Q: The target is an Imm10 family immunity protein from an unclassified Streptomyces: MSESRQWEVRTVTSSPNVPDDCFVVGISEDTEGSERYFIFQSRLSAPSAQARRLEMDSYCTVTESGDVNYGGLENVVITPASITLYFNEEAVEELSLSGRRVTLGLAPEVDVPLLVSGLRKVLFYGNAEKHPRFHDPFEEG

The starting nanobody, numbered sequentially along its chain, is: QLQLVESGGGLVQAGGSMRLSCAASRNIRGAVVGWHRQAPGKQRELVAKIYLIDTYYADSVKGRFTISRDNTKNTVYLQMNSLKVEDTAVYYCAARLNAFNGEYWGQGTQVTVSS

A model of the two together, with the target as the first chain:
């Protein structure tokens, strides 16, 4: 049977949005964000006291369904041709995923270095207890 | 693929209150949602914005207007208190659904404040 959300990333964005005080990394099946996507976002500024009390002091993940989860990645594994996202049980429920492991292809036109640098910035924001383990193709043994 | 429908506008006396609703056709929990207004002969201006737990207000409405969200109803509200004749405008709901762009606009609802 197919893996949960088995599709190919064709568009990557990685940029700050100063007016909204956020840093955003997006991976999308299409250029318009009209189909399947994952968006990872954090604030630019440090978490507020309110954010810490509400446990919203990490990056969050947003999907095309509009669902949101904070800090639910356990592991991220990137190769030149794929990205695999490992979510905890809470994230599976909150993001309406069919499973904990999501493996996506990376189309040849995807800027993998941009994706890696963006994810390392956004996913490691704030609450260190929520930071995933991270493996990318540029690591040395 | 987001539709926004505003409601709740109408005629109100100065000093009164009114609540606008922006109903979305889908879950907008992670979206940036704003209320804008355009008075006759004026440029459209942002009035209030909500994004996750953060809210922003134009100086002209701070302390009088409150933006809020009910995620169970996919609806964003603008509570307008202490209304002034200067608040007369067509009010539009707008949402940016994701980082790939795609800002969506409603058709607007008229608010008329009489003295």
């Amino acid at each position: 049977m197919s893996e949960s959300r088995q599709w190919e990333v064709r568009t990557v964005t990685s940029s700050p949005n100063v007016p909204d005080d956020c840093f955003v990394v997006g991976i999308s099946e299409d250029t318009e964000g009209s189909e399947r996507y994952f968006i990872f976002q954090s604030r630019l500024s440090a978490p507020s006291a309110q954010a810490r009390r509400l446990e919203m002091d990490s990056y969050c993940t947003v999907t095309e369904s509009g669902d949101v989860n904070y800090g639910g990645l356990e592991n991220v594994v990137i190769t030149p041709a794929s990205i695999t996202l490992y979510f905890n049980e809470e994230a599976v429920e909150e993001l309406s995923l069919s499973g904990r492991r999501v493996t996506l292809g990376l189309a040849p036109e995807v800027d993998v270095p941009l994706l890696v640098s963006g994810l390392r910035k956004v996913l490691f924001y704030g609450n260190a207890e929520k930071h995933p383990r991270f493996h990318d193709p540029f690591e040395e043994g | 693929q987001l539709q926004l429908v505003e409601s709740g506008g109408g005629l109100v006396q100065a000093g009164g209150s009114m609540r606008l609703s922006c109903a979305a056709s889908r879950n907008i929990r992670g979206a940036v949602v704003g209320w804008h207004r355009q008075a006759p002969g004026k440029q459209r201006e942002l009035v209030a914005k909500i994004y996750l737990i953060d809210t922003y207000y134009a100086d002209s409405v701070k302390g009088r207007f409150t933006i809020s969200r009910d995620n169970t109803k996919n609806t964003v509200y603008l509570q307008m208190n202490s209304l002034k004749v200067e608040d007369t405008a067509v009010y539009y709901c707008a949402a940016r659904l994701n980082a790939f762009n795609g800002e969506y606009w409603g058709q607007g609802t008229q608010v008329t404040v009489s003295s």

A: All structures and binding effects here are computed predictions, not laboratory measurements.

Q: I'm curious whether R26->T in the binder's CDR1 leaves the target bound more firmly than the starting sequence does.

A: No, the prediction is less firmly. Binder R26 hydrogen-bonds to the backbone of target E64, in a loop. Threonine may be too short to reach it, though its placement is too uncertain to tell. The starting design remains the parent sequence.

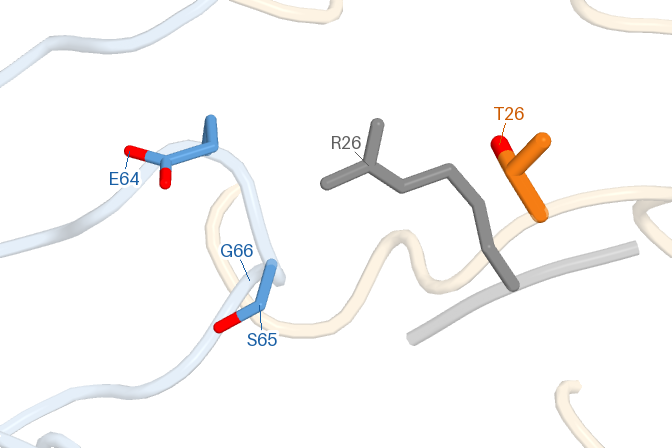
R26->T near target E64, S65 and G66, with the old side chain gray, the new one orange and target residues blue. Throughout, dashed lines are the polar contacts of just the one model drawn; the discussion ignores those that don't recur across predictions.

Q: I'm worried R29->E in CDR1 might wreck binding. Should I be?

A: No, it is predicted to enhance it. Both side chains rest against target V68, and binder D54 now also packs against its salt-bridge partner, target R43. The glutamate lies near the like charge of target D67, normally a drawback, so the contacts don't fully explain the gain. This design becomes the parent sequence.

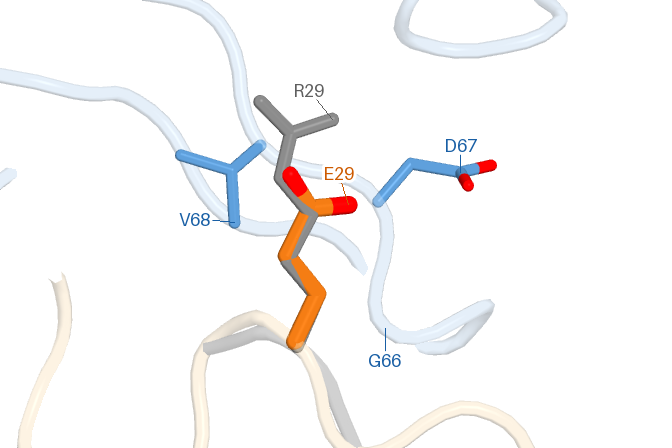
R29->E beside target G66, D67 and V68.

Q: Can the N27->L variant, also in CDR1, out-bind the parent sequence?

A: No, it is predicted to fall far short. Binder N27 lies against target G66 and hydrogen-bonds to target D67 and the backbone of S65 and G66. Leucine has no reliable modelled position, but its side chain cannot form those bonds, which probably explains the loss. N27 stays.

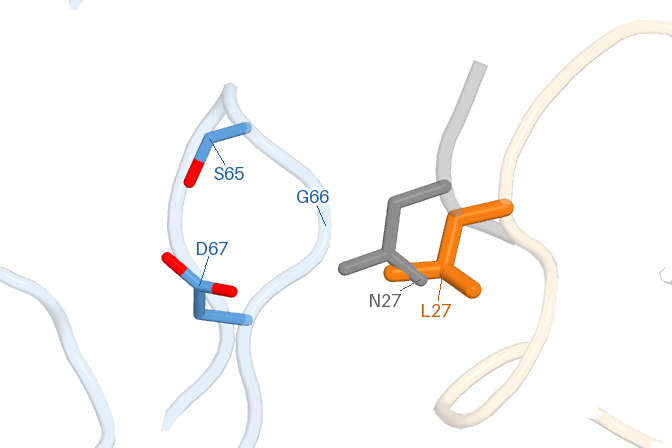
N27->L with target S65, G66 and D67.

Q: If F100->I were made in CDR3, would you call the result a stronger or weaker binder?

A: Much weaker, by prediction. The binder's ring spreads across target T11, T13, G26, I27, S28, G33, Y37 and I39, a surface formed largely by strands. Isoleucine reaches only I39, and binder N27 and K49 lose hydrogen bonds to the backbone of target S65 and P19, respectively. A smaller, branched side chain seems unable to cover this patch, so F100 is kept.

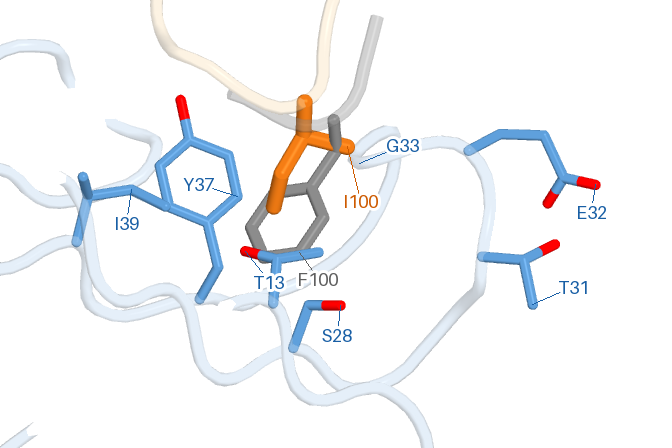
F100->I among target T13, S28, G33, Y37 and I39.

Q: How would you characterise the impact of F100->R on the bound state?

A: The modelled bound state is greatly destabilised. The ring's broad packing gives way to an arginine that cannot be placed with confidence. Together with the isoleucine result, this suggests that neither length nor hydrophobicity alone replaces a flat aromatic face. The parent sequence stands.

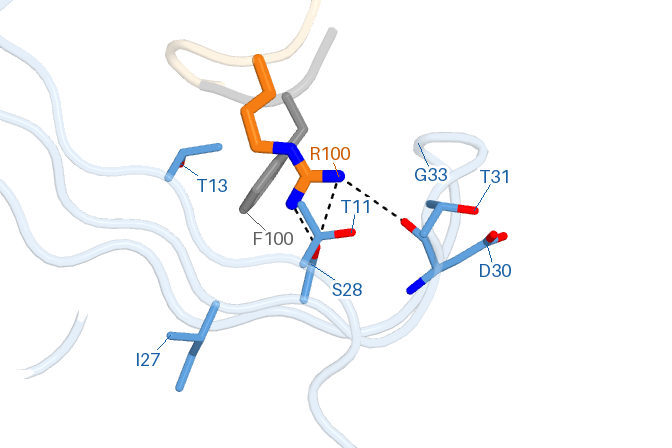
F100->R near target T11, T13, I27, S28 and G33.

Q: Would N101->E in CDR3 hurt the binder's grip on the target?

A: Yes, it is expected to weaken binding severely. Binder N101 hydrogen-bonds to the backbone of target E32, whereas glutamate only grazes target E32 and G33. That target loop carries the acidic D30 and E32, so another negative charge may be repelled. The mutation is dropped.

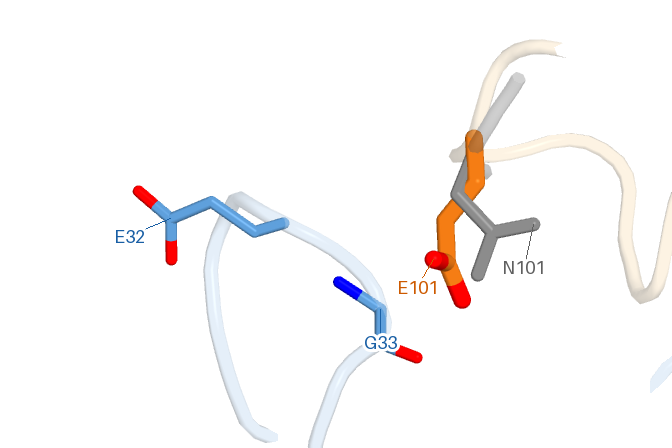
N101->E beside target E32 and G33.

Q: Does I53->M in CDR2 leave the target held more firmly than the parent sequence does?

A: No, less firmly in the prediction. Binder I53 sits against target Q50, A51 and L54 in a helix, plus nearby M56. Methionine misses L54, and binder D54 stops packing against target R43. Branched isoleucine may fill this spot better than a flexible, linear chain, and it stays.

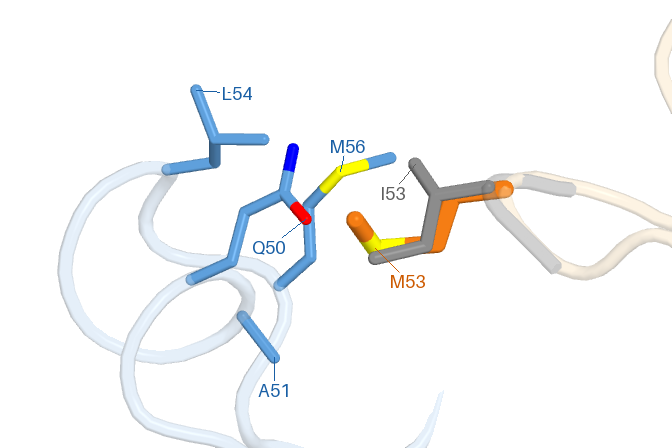
I53->M against target Q50, A51, L54 and M56.

Q: Should I worry that N101->P might ruin binding?

A: No, predicted binding improves. Proline gives up the hydrogen bond to target E32 and merely brushes target T31, but contacts shift elsewhere. Binder L52 meets target C60, binder L97 meets target I39, and binder N98 hydrogen-bonds to target N17. Binder E29 is also no longer close to target D67, although binder N27 loses its bond to target S65 and binder V32 leaves target D20.

Since glutamate and proline both forfeit the E32 bond, that bond alone can't decide the outcome. Proline may hold CDR3 in a useful shape without adding charge. It joins E29 in the parent sequence.

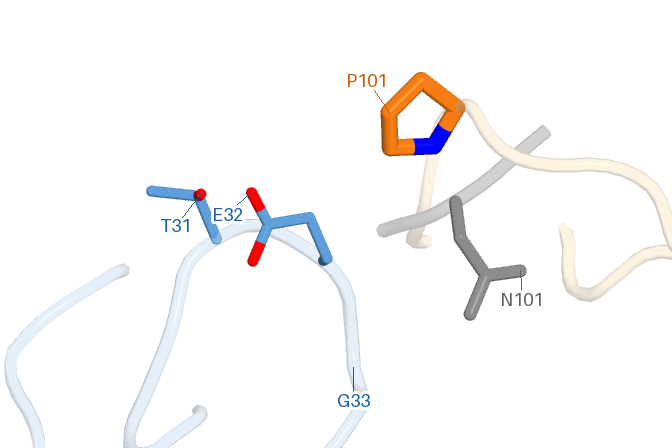
N101->P beside target T31, E32 and G33.

Q: Can a design combining G30->D in CDR1 with I53->Y in CDR2 out-bind that parent sequence?

A: No, its computed binding falls far short. Binder G30 lightly contacts target Q41, V62, G66 and V68, while binder I53 now rests on target A51 and M56. Neither replacement has a dependable position. Aspartate may crowd the space glycine leaves, or tyrosine may be too bulky beside the helix, but their effects can't be separated. Neither is kept.

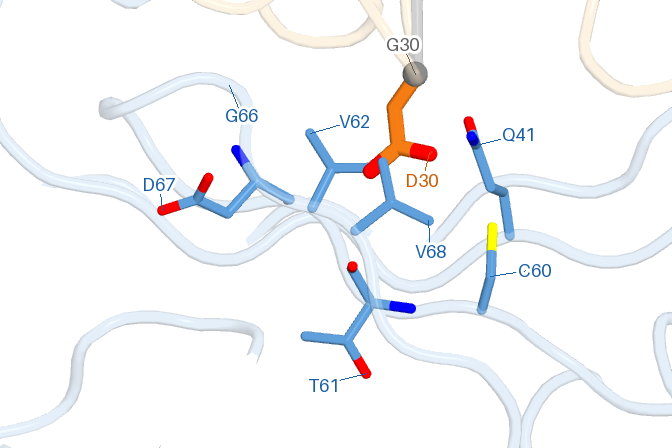
G30->D, with the variant overlaid on the parent's pose, near target Q41, V62, G66 and V68.

Q: Would A99->F in CDR3 make a stronger or weaker binder?

A: A far weaker one, according to the prediction. Binder A99 touches target I39, and phenylalanine adds target T13, G26 and S28. Those extra contacts don't explain the loss. Possibly a second ring next to binder F100 strains the loop. Alanine stays.

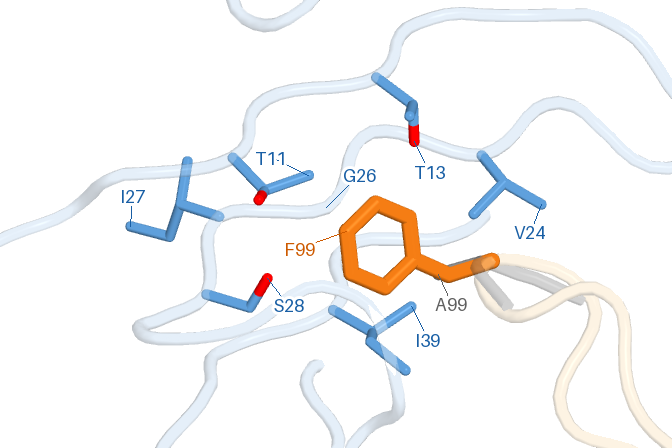
A99->F among target T13, G26, S28 and I39.

Q: What do N98->P and A99->F together do to the bound state?

A: They are predicted to destabilise it greatly. Binder N98 hydrogen-bonds to target N17 and lies against target C22 and V24, whereas proline retains only C22. The new phenylalanine meets target T13, V24, G26 and I39, while binder L97 loses target I39. A99->F is already very damaging alone, so proline's share is unclear. The parent sequence is unchanged.

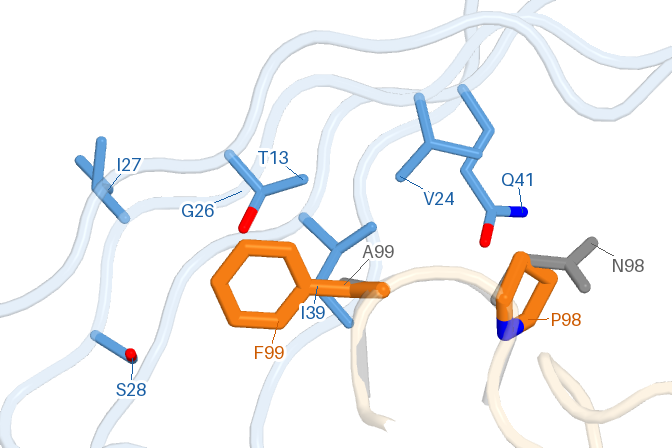
N98->P and A99->F with target T13, V24, G26 and I39.

Q: Would E29->K in CDR1 with Y51->F in CDR2 hurt the binder's grip?

A: No, the pair is expected to improve it. Lysine keeps the contact with target V68 and may suit the neighbouring acidic D67 better. Phenylalanine keeps tyrosine's packing against target D20, C22 and Q41 but lacks the hydroxyl that bonds to Q41. Binder N27 regains its bond to target S65 and binder I53 regains target Q50, while binder L52 and N98 lose target C60 and C22, respectively. Neither mutation can be credited alone, and both enter the parent sequence.

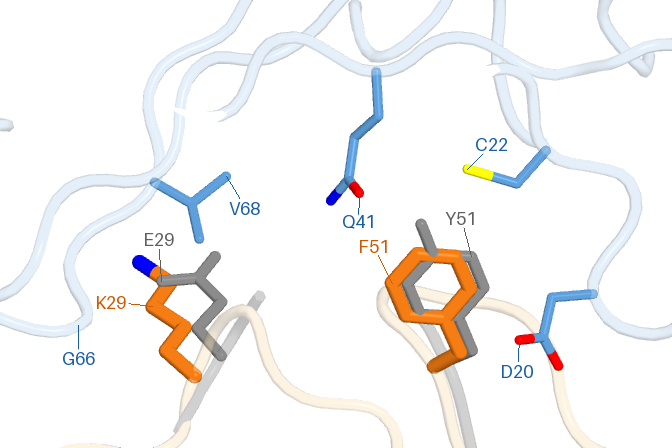
E29->K and Y51->F with target D20, C22, Q41, G66 and V68.

Q: On this parent sequence, I'm curious whether A99->F leaves the target bound more firmly.

A: No, the modelled hold is less firm. The ring again extends beyond alanine's contact with target I39 to T13, G26 and S28. Binder N98 recovers target C22, but binder F100 loses target I39, hinting that the adjacent rings compete for one surface. A99 is retained.

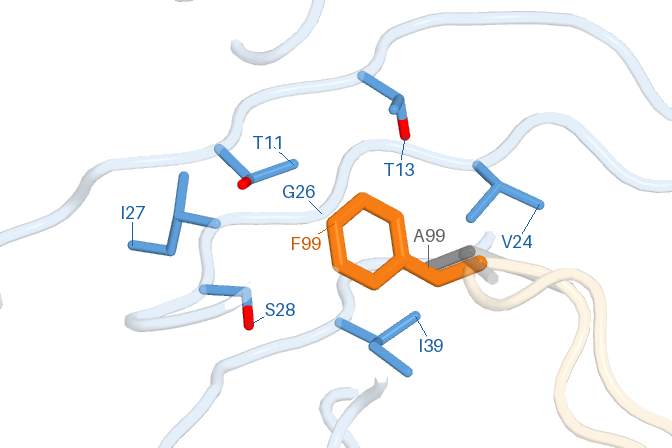
A99->F near target T13, G26, S28 and I39.

Q: I'm worried about pairing N27->E with F51->Y. Should I be?

A: Yes, binding is predicted to worsen. Glutamate still touches target G66, but loses asparagine's hydrogen bonds to target S65, G66 and D67 and brings a negative charge near D67. Tyrosine restores the bond to target Q41, and binder N98 regains target C22. Losing binder N27 is a plausible cause, given the leucine result, but this pair doesn't isolate it. Both mutations are dropped.

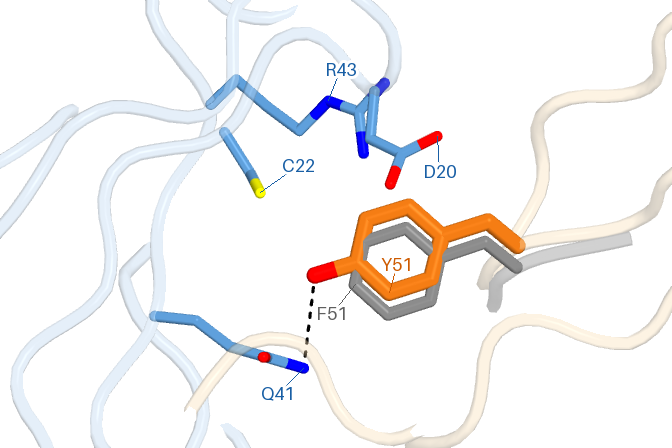
F51->Y beside target D20, C22, Q41 and R43.

Q: Can N27->Y combined with I53->V out-bind the parent sequence?

A: No, it is predicted to trail by a wide margin. Tyrosine lies against target G66 without asparagine's hydrogen bonds. The shorter valine keeps target M56 but loses Q50, A51 and L54 on the helix. A new bond from the backbone of binder G30 to target Q41 apparently can't compensate. Either mutation could be responsible, and neither is carried forward.

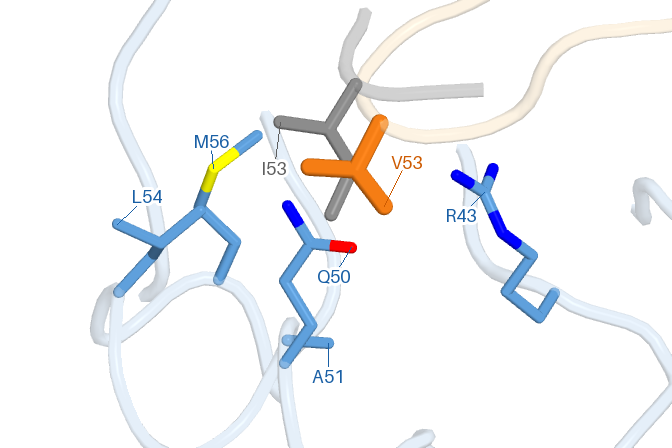
I53->V with target R43, Q50, A51, L54 and M56.

Q: Which design ranks highest overall?

A: The one carrying R29->K, Y51->F and N101->P relative to the start. Its predicted binding is far better than the starting design's, and its interface is modelled with confidence.

Its sequence is: QLQLVESGGGLVQAGGSMRLSCAASRNIKGAVVGWHRQAPGKQRELVAKIFLIDTYYADSVKGRFTISRDNTKNTVYLQMNSLKVEDTAVYYCAARLNAFPGEYWGQGTQVTVSS

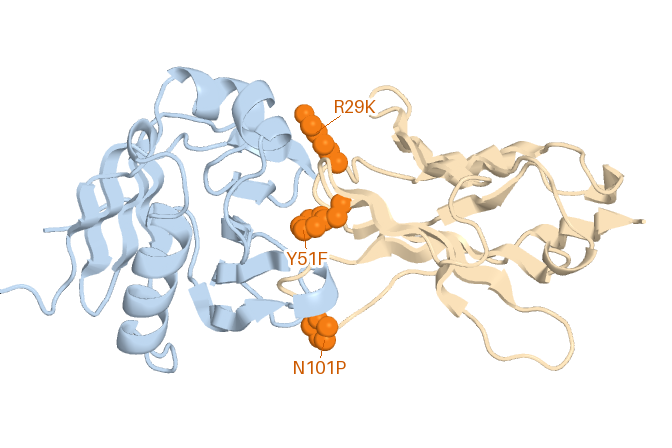
The whole final complex, with the target pale blue, the binder pale orange and side chains that differ from the start as orange spheres.

Q: What does this target want from a binder?

A: In CDR1, the predictions favor hydrogen bonds from binder R26 and especially N27 to the target stretch from E64 to D67. In CDR2, they favor branched, hydrophobic I53 against the target helix. Binder K29 on target V68 and binder F51 on target D20, C22 and Q41 are favored as a pair. In CDR3, they favor small A99, aromatic F100 across target S28, Y37 and I39, and proline at 101.

The best design also has salt bridges from binder K49 and R96 to target D20 and from binder D54 to target R43, plus a hydrogen bond from binder N98 to target N17, though no design isolates their value.

The predictions argue against shortening binder R26 to threonine, giving up N27's hydrogen bonds, swapping I53 for methionine, adding a ring at 99, removing the ring at 100, or placing an acid at 101. More contact is not automatically better: F99 touches more of the target than A99, yet its predicted binding is worse each time.